# Fitting a helical minibinder to ZraR

The starting design was an 81-residue minibinder that laid its first two helices against the bacterial transcriptional regulator ZraR, with its third helix away from the interface. The structures and binding changes described here are a computer model's predictions, not laboratory observations.

Target sequence: MADNVQVLVLDDEPLVGKRLKSVLVKMRCDVEAFDDPMAALARIDEKEFDIVITDVVMGEVDGIQVLERVRGRNPRAKVIIMSAYAMMAMARKAMERGAYDFIAKPFVPEEMRVIVAKAARDLGFDFS

Starting binder: SERLIRRISDIQEAVLDILERLAESSELREYYEKYRIEYAEISVRYRALRRRGATEEELERIFNEFQELYKRAKEVIERAQ

Computed backbone of the complex, before any changes:
Amino acid sequence: MADNVQVLVLDDEPLVGKRLKSVLVKMRCDVEAFDDPMAALARIDEKEFDIVITDVVMGEVDGIQVLERVRGRNPRAKVIIMSAYAMMAMARKAMERGAYDFIAKPFVPEEMRVIVAKAARDLGFDFS
Amino acid sequence: SERLIRRISDIQEAVLDILERLAESSELREYYEKYRIEYAEISVRYRALRRRGATEEELERIFNEFQELYKRAKEVIERAQ
């Protein structure tokens, strides 16, 4: 595919979205970052994303609900779950529900870069 | 306050930068693993406080916890040089 990978990032800590966006745009990704799960869900209903990176626990909406909404709209989409180490049971549940991968927060940018590159290659993008 | 939230964001970013430096060194990787857990514990409490409306005193405590973590991680890097 010649176009950039379409990526949504959802985490209620704006710093997480900011840091991920700065890393991912260098990888030929178009990144839309959200800290409001309702706004993110509305956007998912409007646009197909190739990769969705979401926190598993976010108050009113959890990452499993996001996972199900994304995959219901686009079964090929790769959903990556971010989880505090104390919430790893929820991450495992998300994997059972079809999440592509998960990562414990905090992580270094290289750890997420590796997962995103692999997901993009599995989608057919030419990533190194 | 917005000022304290910004200061917390700044110290969080500083801690994450230091953690990255620890993770890049094979000799210091165990410190990365230990301190990332502490960061996560502070972050979980901070996020919970933010959701219910944090007081200024609660925000100051969060800032101090991140700052102490930053100091300890920085000392590890400095001693390894």

Binder helix 1 ran along the target's L15 and R19, with the binder's E13 and D17 forming salt bridges to that arginine. Helix 2 crossed the target loops bearing Y85, P106 and V108. Near its end, the binder's R47 and R51 reached an acidic patch around the target's D12, E13 and D55. Every substitution below was made in the binder, starting from the running best.

## Helix 2, the Y85 loop and the acidic patch

The first design carried A40→S. This alanine, midway along helix 2, only grazed the target's Y85, K105 and P106. On the model's reading, the substitution was a gain for binding. The serine formed a hydrogen bond to the backbone of Y85, probably because it supplied a hydroxyl with little added bulk. This design became the running best.

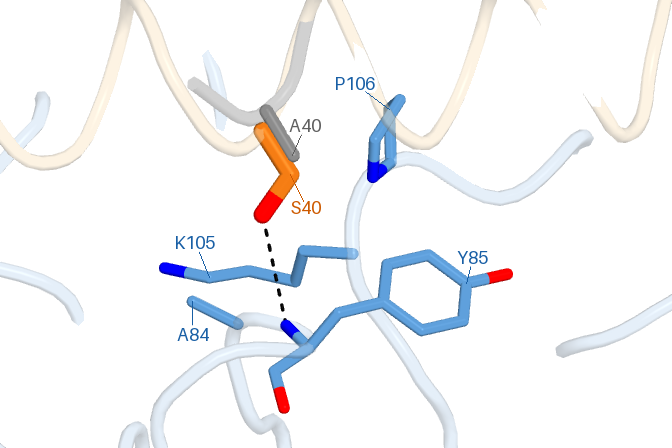
A40→S beside the target's A84, Y85, K105 and P106, with the old side chain in gray, the new one in orange and target residues in blue. The close-ups each come from a single predicted structure, whose polar contacts are dashed; the text goes by what most predictions agree on, which may be fewer bonds.

The next design tried R47→F. The arginine had formed salt bridges with the target's D12, E13 and D55 and a hydrogen bond to the V57 backbone, despite lying near the positive K105. Introduced into this binder, phenylalanine was a predicted setback. The ring rested against the target's E13 but made none of the polar contacts, and the binder's Q12 also lost its hydrogen bond to that glutamate. A cluster of carboxylates evidently needed a charged partner. R47 stayed.

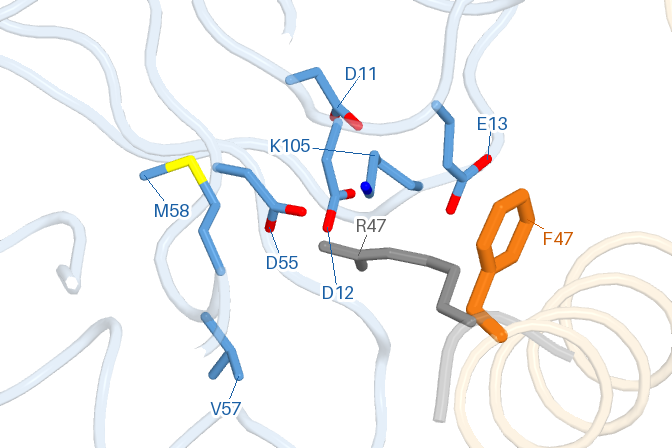
R47→F among the target's D11, D12, E13, D55, V57 and K105.

S9→A, A23→Y, R36→K and S40→G were then combined. In helix 1, S9 and A23 had brushed the target's L15 and V108, respectively. In helix 2, S40 held the Y85 backbone, while R36 contacted the target's Y85, A104, P106 and E111. With this set, predicted binding suffered. Y23 settled against V108 and E111, but K36 lost Y85 and A104, and glycine gave up the serine's hydrogen bond. Salt bridges from the binder's E13 and R29 also disappeared. The losses may have outweighed the new packing, though no single substitution could be blamed, and none was kept.

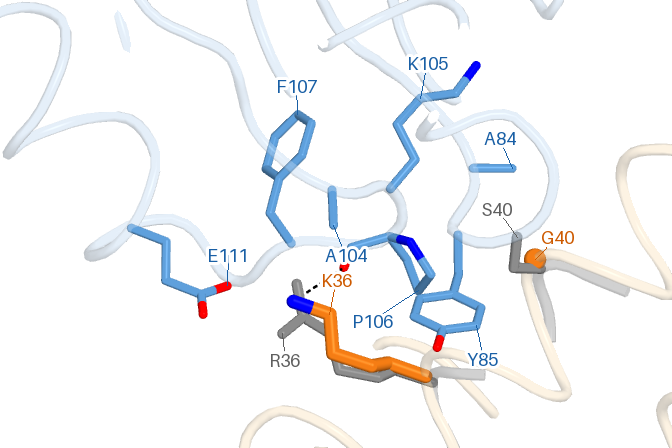
R36→K and S40→G near the target's Y85, A104, K105, P106 and E111.

S40→Y exchanged the serine bonded to the target's Y85 backbone for a large aromatic residue. The prediction: a far worse binder. The model could no longer place it reliably on the target. Tyrosine also has a hydroxyl, but holds it at the far end of a ring that probably did not fit between the Y85 and P106 loops. S40 was retained.

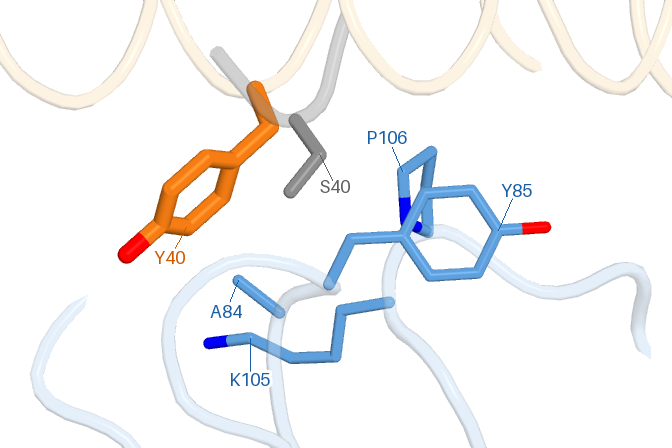
S40→Y with the target's A84, Y85, K105 and P106.

## Helix 1 and its neighbors across the interface

R21→G removed a helix 1 side chain that had no lasting contact with the target. As a variant of the running best, it was predicted to bind about equally well. The glycine made no contact either, and any cost to helix stability did not show in the result. The substitution was not carried forward.

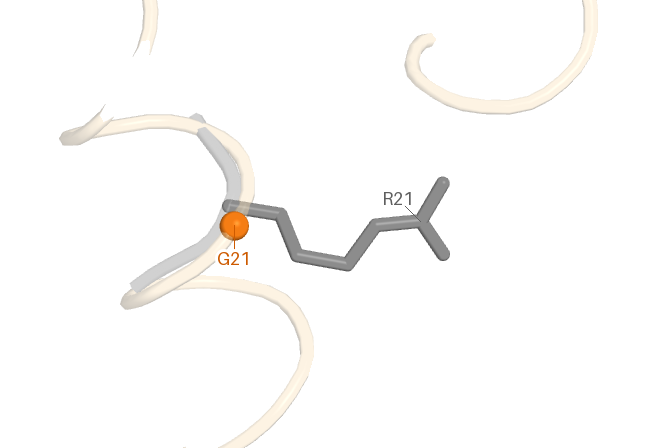
R21→G, with no target residue close enough to be drawn.

Another design joined E13→W, D17→E, Y32→M and Y39→F. The binder's E13 had lain against the target's L15 and paired with K18 and R19, and D17 also paired with R19. On helix 2, Y32 had met the target's V108 and E111 through packing and hydrogen bonds, while Y39 rested on P106. The bottom line was much poorer predicted binding. No dependable arrangement of the complex emerged. Putting a bulky, neutral ring in place of an acid facing basic residues was a plausible cause, as was losing the hydroxyl of Y32. The set was discarded.

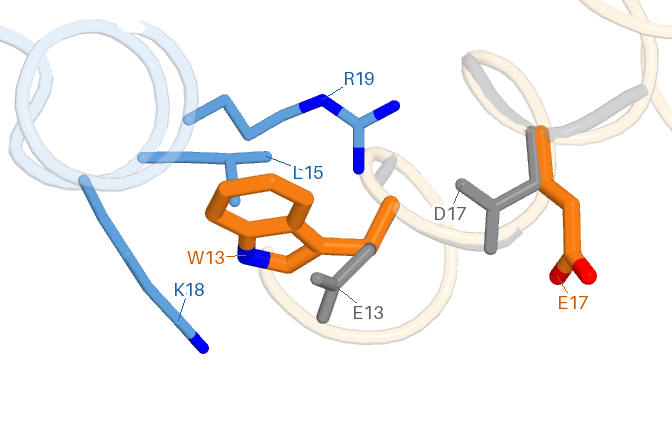
E13→W and D17→E, overlaid on the earlier pose, beside the target's L15, K18 and R19.

L16→P came with R36→K, V44→M and R47→N. L16 had nestled against the target's L15, R19 and P106, and V44 had skimmed A84. R36 had bound the Y85 and P106 loops, and R47 the acidic patch. As the model saw it, this was a large loss for binding. It found no convincing placement for the binder. Proline lacks the backbone NH that a helix needs, and asparagine lacks arginine's reach and charge, so either might have been responsible. The running best stood.

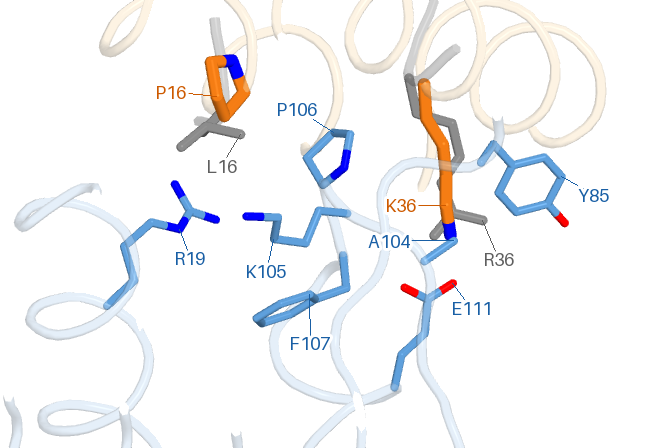
R36→K and L16→P near the target's R19, Y85, P106 and E111.

S9→T added a methyl group at a helix 1 position that just reached the target's L15. In this binder, it was predicted to be a neutral change. Threonine brushed L15 as lightly as serine had, suggesting that the position was too peripheral for so small a difference to matter. S9 remained.

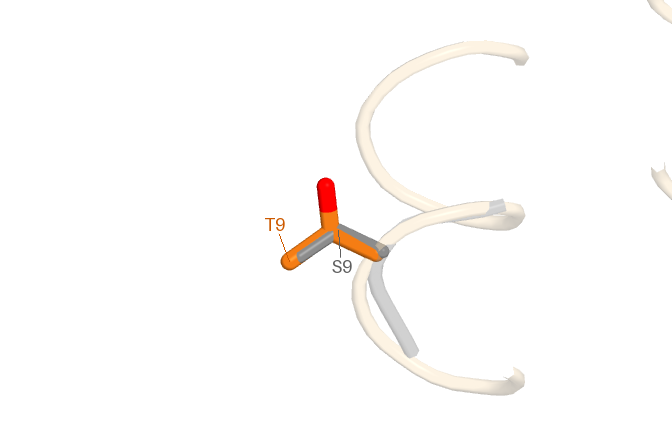
S9→T, with no target residue near enough to appear.

## The face spanning R19, P106 and D12

V44→R placed a long, charged side chain on helix 2, where valine had made glancing contact with the target's A84. Here, computed binding declined. The arginine merely grazed the target's A86 and formed no salt bridge. These faint contacts did not explain the loss, and V44 was kept.

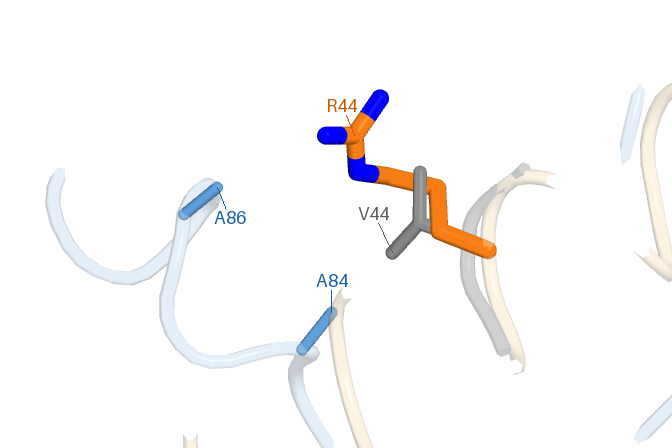
V44→R beside the target's A84 and A86.

The following design combined S9→L, E20→M, R47→Q and R51→Q. S9 had lain at the edge of the target's L15, and E20 had paired with R19 while leaning on V108 and P109. Both arginines had formed salt bridges in the acidic patch. The modelled result: a much worse binder. Its position on the target became uncertain. Glutamine can form hydrogen bonds but cannot balance a carboxylate's charge, and methionine cannot pair with R19, so the design probably lost electrostatic support on both helices. It was set aside.

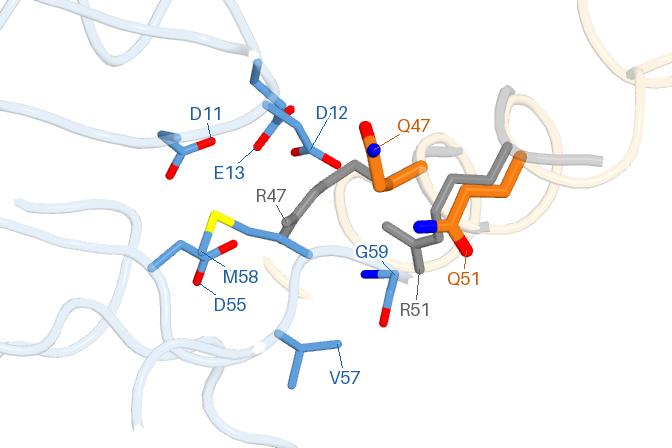
R47→Q and R51→Q, superimposed on the earlier pose, with the target's D11, D12, E13, D55 and V57.

E13→D, R36→S, I37→R and S43→E were tested together. The binder's E13 had contacted the target's L15, K18 and R19, and R36 had spanned Y85, A104, P106 and E111. I37 had rested on Y85, and S43 had formed a hydrogen bond to the target's E13. Relative to the running best, this variant was predicted to be a stronger binder of the target.

D13 kept L15 and the R19 salt bridge, and added a hydrogen bond to R19 through its own backbone. S36 retained only P106, R37 lay against Y85, and E43 lightly touched the target's E13 and K105. Elsewhere, S40 now pressed against Y85 and R47 gained a salt bridge to the target's D11, while the binder's Q12, L16 and R29 each lost an interaction. Shorter side chains at 13 and 36 may have let the helices settle differently, but the credit belonged to the set as a whole. This design became the running best.

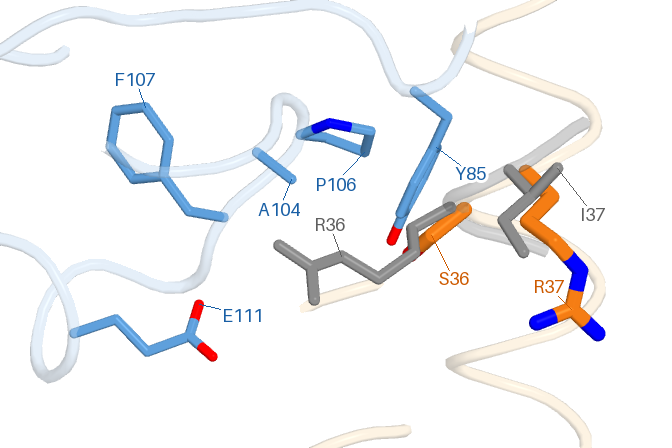
R36→S and I37→R near the target's Y85, A104, P106 and E111.

## Helix 3 and the charged contacts of helices 1 and 2

K71→R swapped one basic residue for another in helix 3, where the lysine had no persistent target contact. In short, predicted binding was essentially unaffected. The arginine also stayed clear of the target, as expected of a conservative change outside the interface. The binder's R51 picked up a contact with the target's M58, to no evident benefit. K71 was retained.

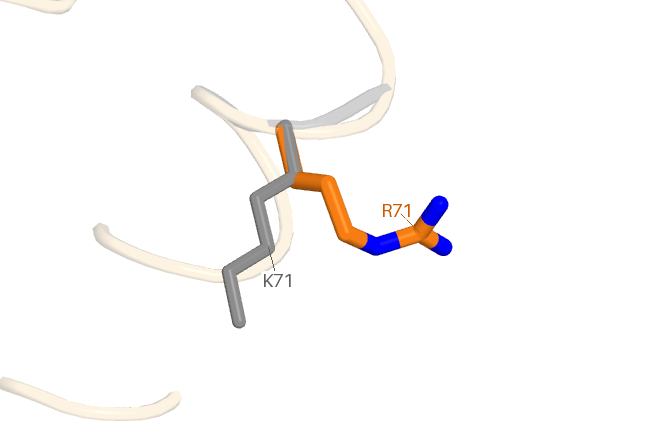
K71→R, with no target residue within drawing distance.

S9→W, E20→Y, E43→Q and R47→Y formed the next design. S9 and E43 had touched the target only lightly, at L15 and at E13 and K105, respectively. E20 had engaged the target's R19, V108 and P109, and R47 now paired with D11, D12 and D55. In the model's view, the combination was a heavy loss for binding. No trustworthy complex was obtained. Aromatic rings could not replace the charges at 20 and 47, and their bulk may have added crowding. Nothing was carried forward.

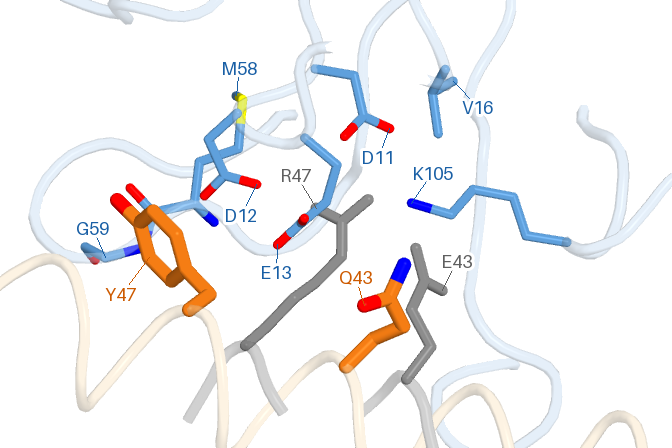
R47→Y and E43→Q with the target's D11, D12, E13 and K105.

D13→Y was combined with Y32→S, R47→Q and R50→L. D13 had held the target's L15 and R19, Y32 had covered V108, R47 had occupied the acidic patch, and R50 had brushed the target's E13. Introduced together, they were a major setback for predicted binding. The binder adopted a different pose: Y13 met the target's P106, Q47 contacted I103 and the A104 backbone, L50 grazed M88, F102 and A104, and S32 made no stable contact. The charges at 13 and 47 had probably helped fix the original orientation. The running best was unchanged.

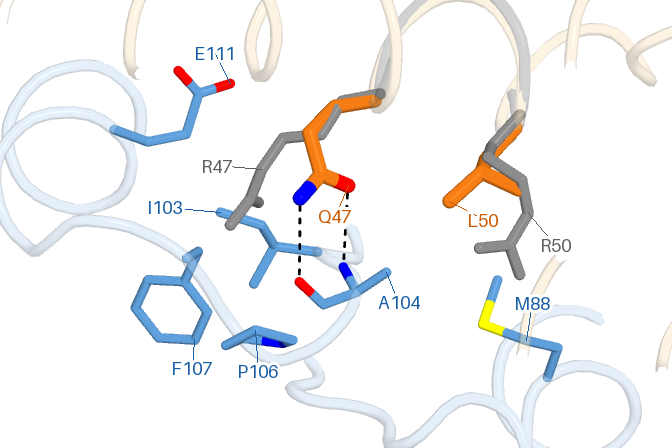
R47→Q and R50→L, with the old binder laid onto the new pose, near the target's M88, I103, A104 and P106.

A further design carried D13→E, L16→M, Y32→D and E43→R. D13 and L16 had both contacted the target's R19, Y32 had lain on V108, and E43 had sat near the target's E13 and K105. On this combination, computed binding suffered badly. The model could not settle on a binding mode. Glutamate at 13 had been tolerated earlier, so suspicion fell more on placing an acid against the nonpolar V108, or a positive charge near K105. Neither was tested alone, and the design was dropped.

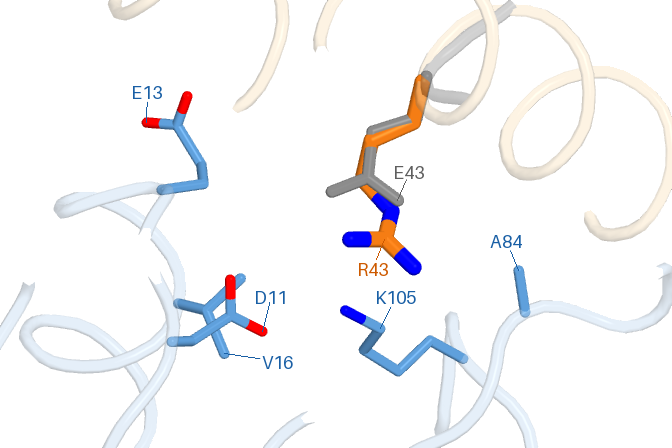
E43→R, laid onto the earlier pose, near the target's D11, E13, V16, A84 and K105.

E20→S, S40→L, R47→E and R51→N were also made together. E20 had paired with the target's R19, S40 had fitted against Y85, and both arginines had bound the acidic patch, with R51 also reaching the V57 backbone. The forecast: a far weaker binder. Its placement could not be predicted with any assurance. Glutamate at 47 would have faced like charges, and leucine at 40 would have brought bulk without a hydroxyl. Either could have compounded the loss of charge at 20 and 51, and the set was not kept.

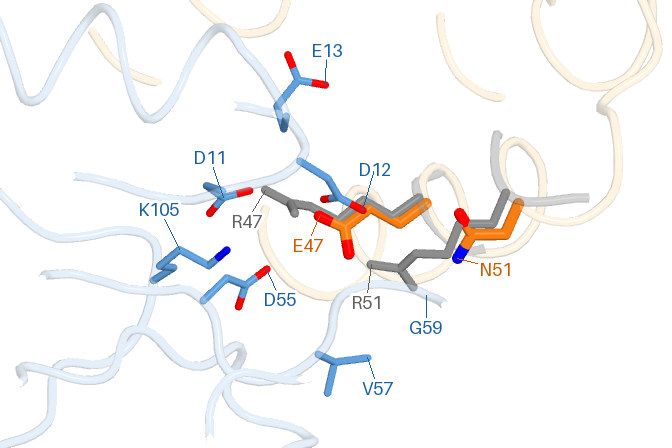
R47→E and R51→N, overlaid on the earlier pose, with the target's D11, D12, E13, D55 and K105.

## What ZraR asks of a binder

The best design overall carried A40→S together with E13→D, R36→S, I37→R and S43→E. It was predicted to bind far better than the starting design, with a confidently modelled interface.

Best binder: SERLIRRISDIQDAVLDILERLAESSELREYYEKYSREYSEIEVRYRALRRRGATEEELERIFNEFQELYKRAKEVIERAQ

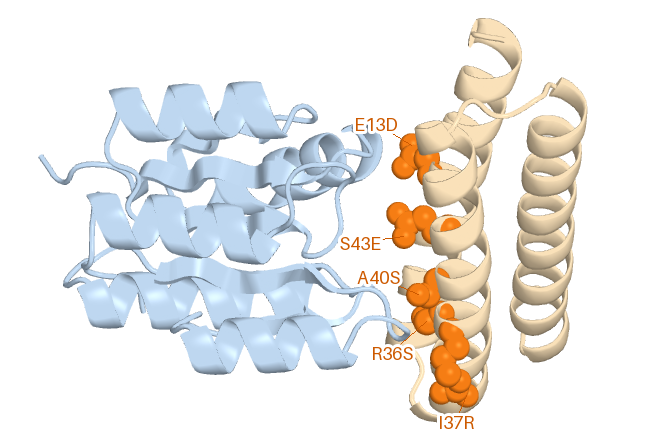
The whole final complex, with the target in pale blue, the binder in pale orange and side chains that differ from the start as orange spheres.

The predictions favored complementary charges on both helices. Arginine at binder position 47 served the target's D11, D12 and D55, supported by R51 at D12. Every design that replaced R47 fared worse, although only phenylalanine was tested alone. On helix 1, acidic residues at 13, 17 and 20 suited the target's R19.

Between these sites, the predictions favored a small hydroxyl-bearing residue at binder position 40, where serine bonded to the target's Y85 backbone. Packing completed the interface: the binder's Q12 on L15, L16 on R19, L19, S36 and Y39 on P106, Y32 on V108, and R37 on Y85. Individual preferences at these positions were less certain, since none was varied alone, and the long arginine at 36 proved dispensable in combination.

The predictions argued against bulk at 40, arginine at 44, and removing or reversing the charges that faced R19 and the acidic patch. Proline within helix 1 was best avoided on general chemical grounds. The single substitutions at peripheral or outlying positions 9, 21 and 71 made little predicted difference.